The target was a bacterial Rieske domain-containing protein.

Target sequence: MSDWILIDCDLDDLQLNGKVLKFKNKTIALFKDDKNLMAFGNRCPHRGGSIGNGTLKNGIISCPWHNWKFDSKTGKAIENEIHCLKTYPIEKRNDGVYIKLK

Starting nanobody binder, numbered sequentially along the chain: QVQLVESGGGLVQAGGSLRLSCAASGYISSISEMGWFRQAPGKEREGVAAMRLSDGSTLYADSVKGRFTISRDKGKNTVYLQMDSLKPEDTATYYCAALVEESDGSVITQWGQGTQVTVSS

A model of the two together, with the target as the first chain:
Amino acid sequence: MSDWILIDCDLDDLQLNGKVLKFKNKTIALFKDDKNLMAFGNRCPHRGGSIGNGTLKNGIISCPWHNWKFDSKTGKAIENEIHCLKTYPIEKRNDGVYIKLK
Amino acid sequence: QVQLVESGGGLVQAGGSLRLSCAASGYISSISEMGWFRQAPGKEREGVAAMRLSDGSTLYADSVKGRFTISRDKGKNTVYLQMDSLKPEDTATYYCAALVEESDGSVITQWGQGTQVTVSS
Repeated sequence: MSDWILIDCDLDDLQLNGKVLKFKNKTIALFKDDKNLMAFGNRCPHRGGSIGNGTLKNGIISCPWHNWKFDSKTGKAIENEIHCLKTYPIEKRNDGVYIKLK
Repeated sequence: QVQLVESGGGLVQAGGSLRLSCAASGYISSISEMGWFRQAPGKEREGVAAMRLSDGSTLYADSVKGRFTISRDKGKNTVYLQMDSLKPEDTATYYCAALVEESDGSVITQWGQGTQVTVSS
């Protein structure tokens, strides 16, 4: 169970917009569709935009700063698939929701 | 820490103009971009205009191109949004935003408190 961290925030207010979580040495963009939670590195590979302030619609994450779009399943940029958001595992447990940062 | 203060919102008739201002203070050397976002009731917050402070390059939402202009003062601590040919669809709370880059490479968005723009027909 190394490196799993409890997400200590209200996840019920996630809707079309994401949420930015700050951990000691990382910022994480968190999104939700229907019943799936997804976590990505918050820094957009395009020009450094803050992804978690964007939206998730129909499987597409949109960075609000520079309009790059990403596939929510893979993290790959639709504009240029060489670029990809780093993804982080999410695990629902009896006592809460956990993220693995390593 | 970065703080942002917007001003210039108000009520205006369709076809009119407004100029928004956003003054940044605090640890402003960490800001890589400044921009404007807007949110109407019941809608998602959307980007309107952004400027990279290092070279002044700009980007606009398609819905405002040709009508809105982002600009800055020489000190680069204040950005403006000139809004011309305003439409009722532009009615929203407008937020100044700063893209803050931290030393570990992480990024966050710092938001202002918002200023209301209402365009009546």

All structures and binding effects described here, however plausible, were computed rather than measured.

## Design 1: T109V

The binder's Thr109, in CDR3, formed hydrogen bonds with the target's Asn53 and Trp65. The T109V variant was predicted to associate less readily than the starting binder, which remained the running best. It could not be placed reliably on the target. Valine has nearly the shape of threonine but lacks its hydroxyl, so the loss probably lay in hydrogen bonding.

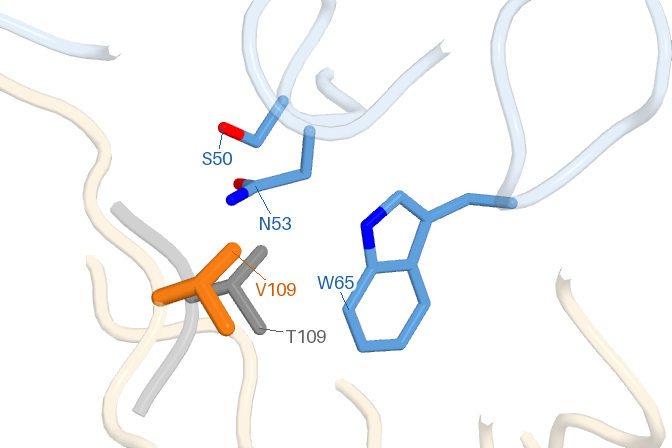
T109V beside the target's Ser50, Asn53 and Trp65, with the old side chain gray, the new one orange and target residues blue. Throughout, dashed lines are the polar contacts of just the one model drawn; only those that persist from model to model count as bonds in the text.

## Design 2: S106A and T109Y

T109Y changed the same threonine, while S106A changed a CDR3 serine that rested against the target's Thr27. In predicted binding, the pair made the binder inferior to the running best. No dependable pose emerged. Tyrosine carries its hydroxyl much farther from the backbone, perhaps too far for the original partners, although S106A may also have contributed.

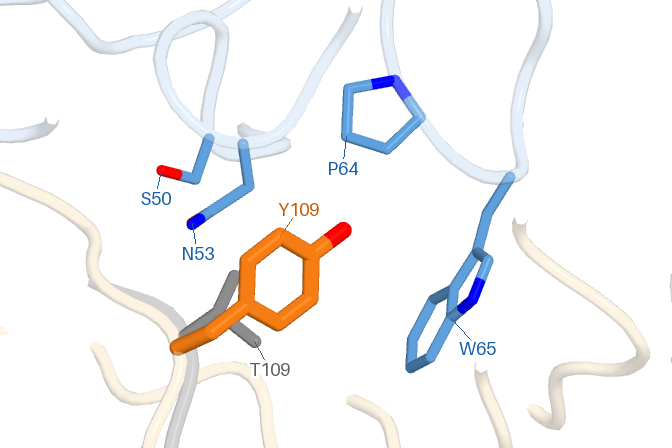
T109Y with the target's Ser50, Asn53, Pro64 and Trp65.

## Design 3: G105D and S106G

These replacements altered neighbors in CDR3: Gly105, whose backbone hydrogen-bonded to the target's Arg43, and Ser106, which lay against the target's Thr27. Judged against the running best, the variant's modelled hold was firmer, and both replacements were carried forward.

Gly106 took over the backbone bond to Arg43, while Asp105 only brushed the target's Asn25, Lys26, Thr27 and Arg43. Moving the flexible glycine may have eased the loop's fit, and an acid plausibly suited the basic surroundings, but the two effects were not separated.

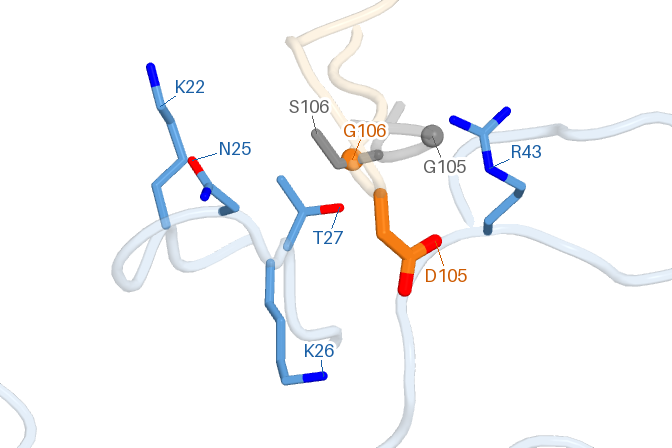
G105D and S106G near the target's Asn25, Lys26, Thr27 and Arg43.

## Design 4: L99N

The binder's Leu99, in CDR3, packed against the target's Gly49 and Trp65. Modelled in complex, the L99N variant was seemingly a weaker binder and was set aside.

Asn99 still touched Trp65 and hydrogen-bonded to the target backbone at Gly48 and Ser50, while the binder's Asp105 gained contact with the target's Lys26. Burying an amide costs its interactions with water, and the new bonds apparently did not make up for leucine's nonpolar packing.

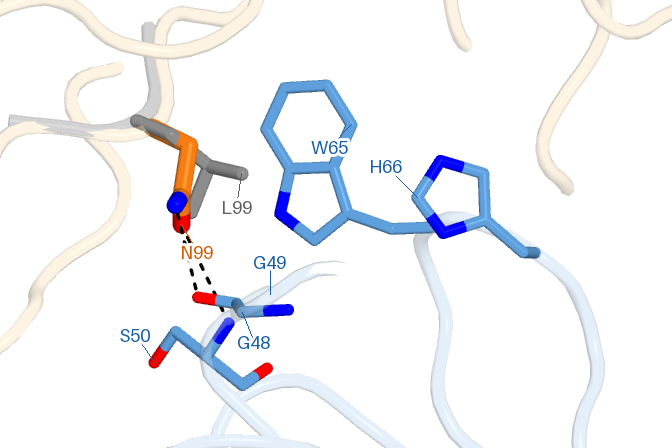
L99N with the target's Gly48, Gly49, Ser50 and Trp65.

## Design 5: S32Y

The binder's Ser32, in CDR1, had no lasting contact with the target. The S32Y variant was predicted to associate more readily and became the running best.

Tyr32 lay against the target's Gly48 and hydrogen-bonded to its backbone. The binder's Arg52 also gained a bond to the backbone of the target's Arg47, though its Val107 lost contact with the target's Ser50. Glycine leaves the main chain exposed, and tyrosine probably had the reach to exploit this with both ring and hydroxyl.

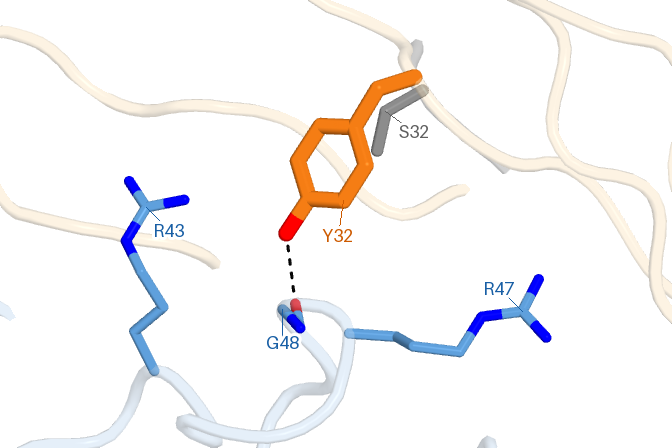
S32Y near the target's Arg43, Arg47 and Gly48.

## Design 6: R52D and T109I

The binder's Arg52, in CDR2, bonded to the backbone of the target's Arg47 despite their like charges, and Thr109 bonded to the target's Asn53 and Trp65. For binding, R52D with T109I was computed to be far inferior to the running best. The model found no convincing arrangement of the complex. Aspartate might have relieved repulsion, but the pair removed hydrogen-bonding groups at two sites, and either loss could have mattered.

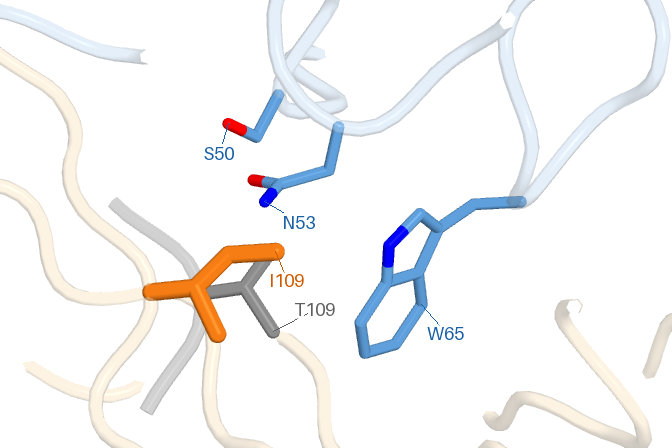
T109I with the target's Ser50, Asn53 and Trp65.

## Design 7: G35K, R52S and L99P

The binder's Gly35, in CDR1, grazed the target's Trp65; Arg52 bonded to the backbone of the target's Arg47; and Leu99 packed on the target's Gly49, Ser50 and Trp65. With all three replaced, the predicted hold was far looser than that of the running best. The binding position was left uncertain. Lysine may have crowded Trp65, serine may have fallen short of Arg47, and proline may have distorted CDR3.

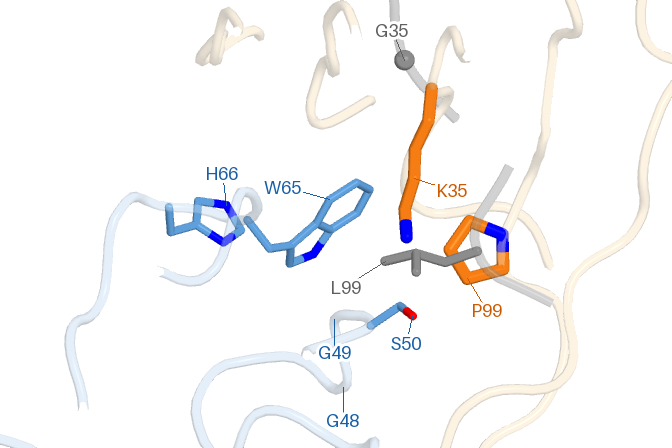
G35K and L99P around the target's Gly49, Ser50 and Trp65.

## Design 8: Y32F, E33R and D105L

In CDR1, Tyr32 engaged the target's Gly48, while Glu33 packed on the target's Trp65 and His66 and hydrogen-bonded to the latter. Asp105, in CDR3, lightly touched the target's Asn25, Lys26 and Arg43. The modelled variant appeared a much weaker binder than the running best and yielded no trustworthy pose. Removing two acids and adding an arginine probably suited this basic surface poorly, though the missing tyrosine hydroxyl could also have counted.

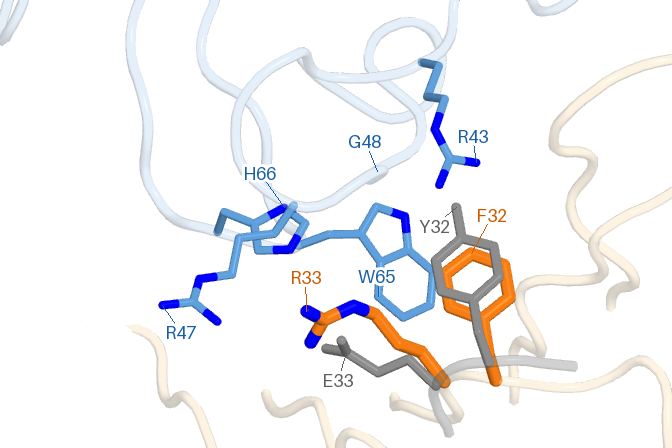
Y32F and E33R near the target's Arg47, Gly48, Trp65 and His66.

## Design 9: Y32T

This design changed only the binder's Tyr32, which covered the target's Gly48 and bonded to its backbone. The Y32T variant was expected to associate less readily than the running best.

Thr32 made no persistent contact, and the binder's Arg52 lost its bond to the backbone of the target's Arg47. Like the original serine, threonine offered a hydroxyl on a side chain that was apparently too short.

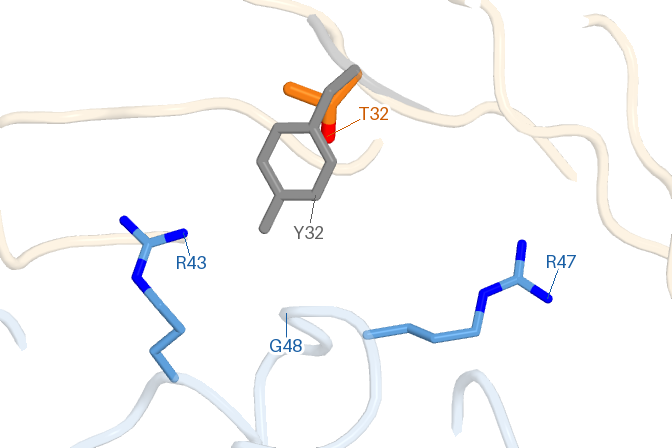
Y32T near the target's Arg43, Arg47 and Gly48.

## Design 10: I108N

The binder's Ile108, in CDR3, leaned on the target's Lys22. In predicted binding, I108N was on par with the running best, and it was not kept.

Asn108 touched the target's Val20 instead. The binder's Asp105 gained a salt bridge to the target's Arg43, a backbone bond with Asn25 and contact with Lys26. Meanwhile, the binder's Tyr32 lost its packing on the target's Gly48, and Gly106 its bond to Arg43. These gains and losses may have cancelled.

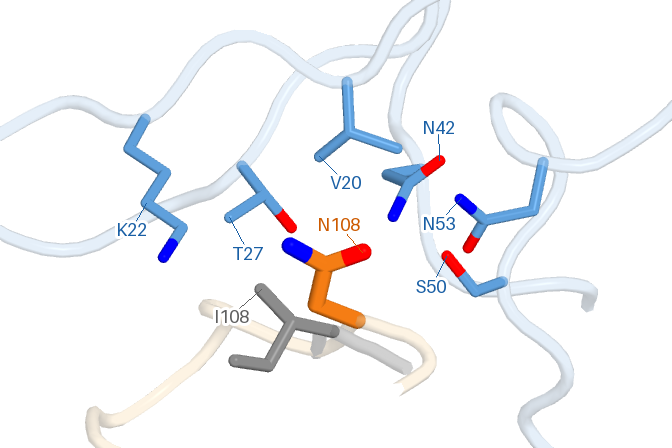
I108N with the target's Val20, Lys22 and Thr27.

## Design 11: E101R, G106T and T109I

Within CDR3, Glu101 formed a salt bridge with the target's Arg43, Gly106 bonded to that arginine through its backbone, and Thr109 bonded to the target's Asn53 and Trp65. Against the running best, the variant's computed hold was far looser.

Arg101 placed a positive charge beside Arg43, Thr106 rested on the target's Thr27, and Ile109 packed on the target's Ser50, Asn53 and Trp65. None kept its predecessor's polar bonds, and charge repulsion probably compounded the loss.

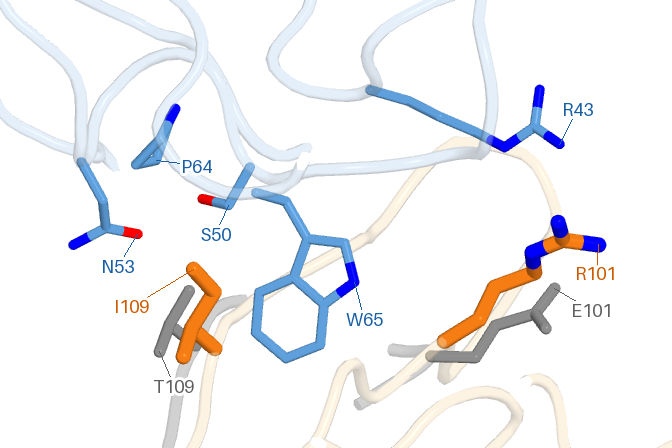
E101R and T109I with the target's Arg43, Ser50, Asn53 and Trp65.

## Design 12: E102R

The binder's Glu102, in CDR3, had formed a salt bridge with the target's Lys22 in the starting design but had no stable partner in the running best. In the modelled complex, the E102R variant seemed no different as a binder and was not retained.

Arg102 hydrogen-bonded to the backbone of the target's Phe23. Tolerance of a charge reversal suggested that charge mattered little at this position.

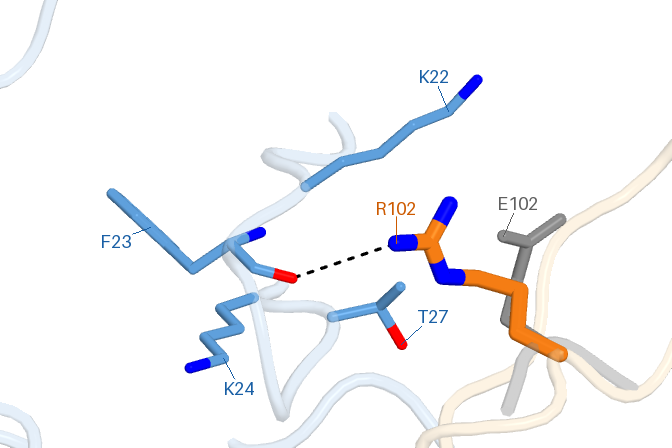
E102R near the target's Lys22, Phe23 and Lys24.

## Design 13: Y32A, I108T and T109I

These replacements affected the binder's Tyr32 on the target's Gly48, Ile108 on the target's Lys22, and Thr109 at the target's Asn53 and Trp65. The variant was predicted to associate far less readily than the running best, and its placement was unreliable. Single replacements had been unfavorable at positions 32 and 109 but tolerated at 108, making Y32A and T109I the likelier causes.

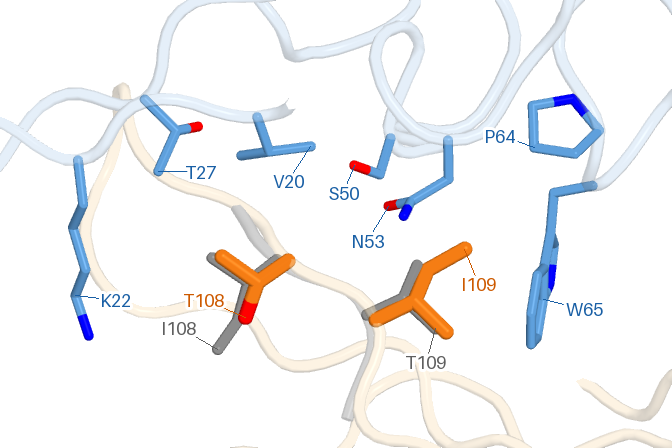
I108T and T109I near the target's Lys22, Ser50, Asn53 and Trp65.

## Design 14: S57N, L59Y and E102L

In CDR2, Ser57 only skimmed the target's Arg47, and Leu59 packed on the target's His66. Glu102, in CDR3, lacked a steady partner. Together, the replacements made the binder superior in predicted binding, and it became the running best.

Asn57 hydrogen-bonded to Arg47, Tyr59 lay against His66, and Leu102 packed on the target's Lys22. The binder's Glu33 lost its packing on the target's Trp65 and His66, and Gly106 its bond to the target's Arg43. Asparagine's reach, an aromatic ring beside histidine, and leucine against lysine's hydrocarbon stem could each have helped; none was tested alone.

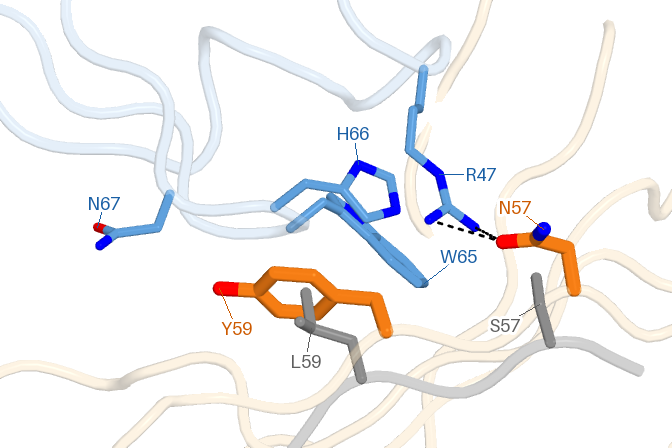
S57N and L59Y with the target's Arg47, Trp65 and His66.

## Design 15: Y59R, L102M and D105N

The binder's Tyr59 and Leu102 rested on the target's His66 and Lys22, respectively, and Asp105 now formed a salt bridge with the target's Lys26. The variant's predicted hold was much looser than that of the running best.

Arg59 kept contact with His66 and bonded to the backbone of the target's Trp65. Met102 touched the target's Lys22 and Thr27, and Asn105 bonded to the target's Arg43. However, the Lys26 salt bridge disappeared, as did one between the binder's Glu33 and the target's Arg47. The new contacts apparently could not replace these charge pairs.

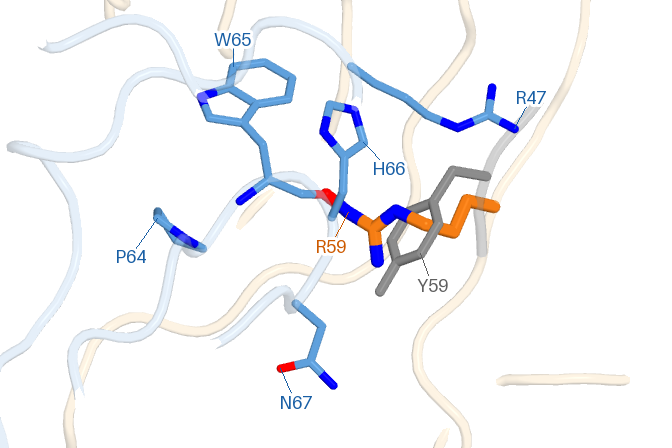
Y59R with the target's Arg47, Trp65 and His66.

## Design 16: G106T, I108L and T109I

In CDR3, Gly106 shared a backbone bond with the target's Asn25, Ile108 glanced off the target's Val20, Thr27 and Ser50, and Thr109 bonded to the target's Asn53 and Trp65. Modelled with the target, the variant was seemingly a far weaker binder than the running best.

Thr106 bonded to the backbone of the target's Lys26, and Leu108 made only faint contacts. Ile109 packed on Ser50, Asn53 and Trp65 without hydrogen bonds, and the binder's framework Trp111 lost contact with Asn53. The missing hydroxyl was again a likely cause, possibly alongside a stiffer loop.

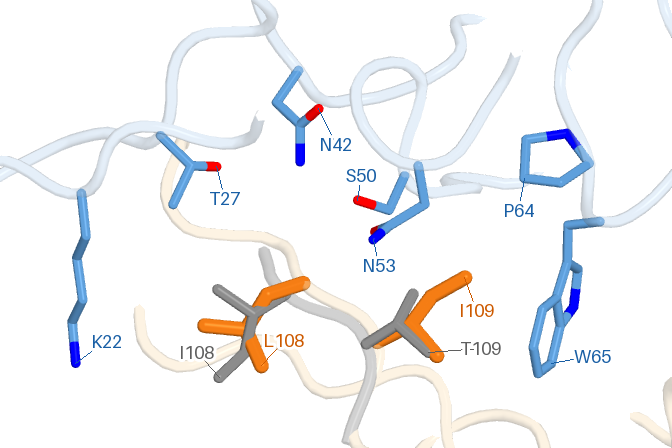
I108L and T109I with the target's Lys22, Ser50, Asn53 and Trp65.

## Design 17: E33A, L99F and S103N

The binder's Glu33 paired with the target's Arg47 and bonded to His66. In CDR3, Leu99 packed on the target's Gly49, Ser50 and Trp65, and Ser103 bonded to the backbone of the target's Asn25. The variant was computed to associate much less readily than the running best. No well-defined pose resulted. Alanine could not supply glutamate's bonds, and phenylalanine may have been too bulky, but their separate effects were unknown.

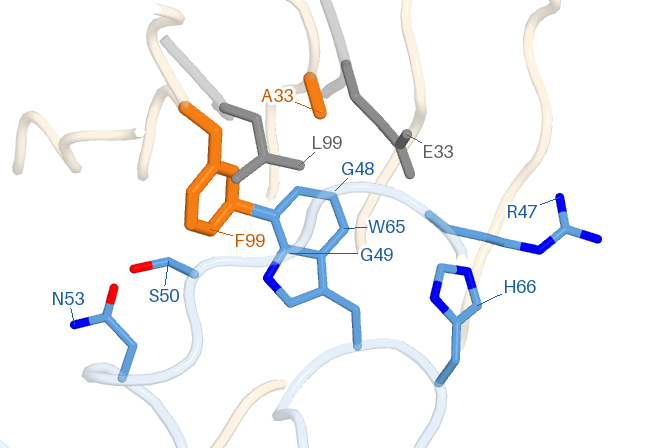
E33A and L99F around the target's Arg47, Gly49, Trp65 and His66.

## Design 18: A98F, D105E and G106E

In CDR3, Ala98 had marginal contact with the target's Trp65, Asp105 paired with the target's Lys26, and Gly106 shared a backbone bond with the target's Asn25. In predicted binding, the replacements left the binder far inferior to the running best.

Phe98 scarcely touched Trp65. Glu105 formed salt bridges with the target's Lys26 and Lys86, and Glu106 with the target's Lys22. These favorable-looking contacts did not explain the outcome; strain from the added ring or the lost glycine was possible.

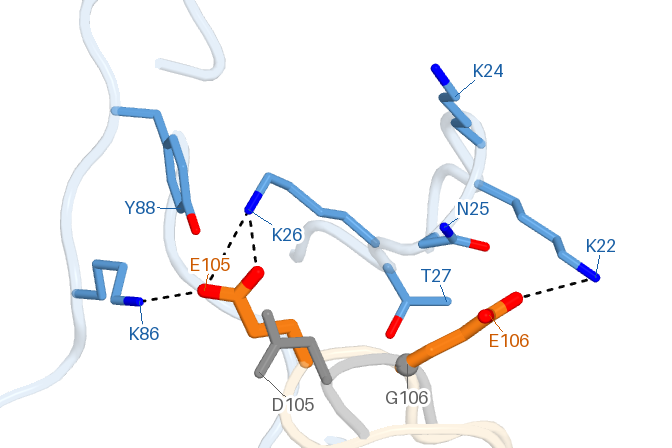
D105E and G106E among the target's Lys22, Asn25, Lys26 and Lys86.

## The overall best design

Design 14 was best overall, with a confidently modelled interface and far better predicted binding than the start. It carried S32Y, S57N, L59Y, E102L, G105D and S106G.

Final sequence: QVQLVESGGGLVQAGGSLRLSCAASGYISSIYEMGWFRQAPGKEREGVAAMRLSDGNTYYADSVKGRFTISRDKGKNTVYLQMDSLKPEDTATYYCAALVELSDDGVITQWGQGTQVTVSS

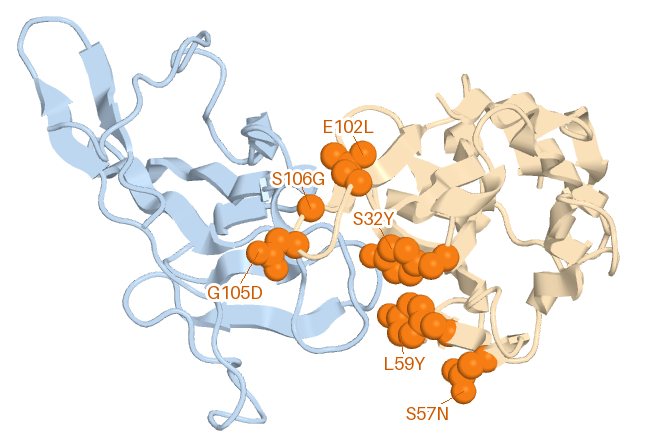
The final complex, with the target pale blue, the binder pale orange and side chains that differ from the start as orange spheres.

## What the predictions favored

The predictions favored close packing around the target's Trp65, supplied by the binder's Phe37, Ala50, Ala97 and Leu99, with Thr109 hydrogen-bonding to Trp65 and the target's Asn53. Single replacements supported a small hydroxyl-bearing side chain at binder position 109, a medium-sized nonpolar one at 99, and tyrosine at 32 to reach the target's Gly48.

The favored binder also set acids against basic target residues: Glu33 at Arg47, Glu44 at Lys57, Glu101 at Arg43 and Asp105 at Lys26. Its CDR3 backbone bonded to the target's Asn25, Thr27, Asn42 and Arg43. Asp105 and Gly106 were supported only as a pair, and Asn57, Tyr59 and Leu102 only as a group. Binder positions 102 and 108 each tolerated a change in chemistry.

The predictions argued against removing the hydroxyl at binder position 109, shortening Tyr32 or making position 99 polar. Less directly, they disfavored stripping or reversing the paired acids and giving up Gly106. Additional hydrogen bonds or salt bridges did not reliably compensate for those losses.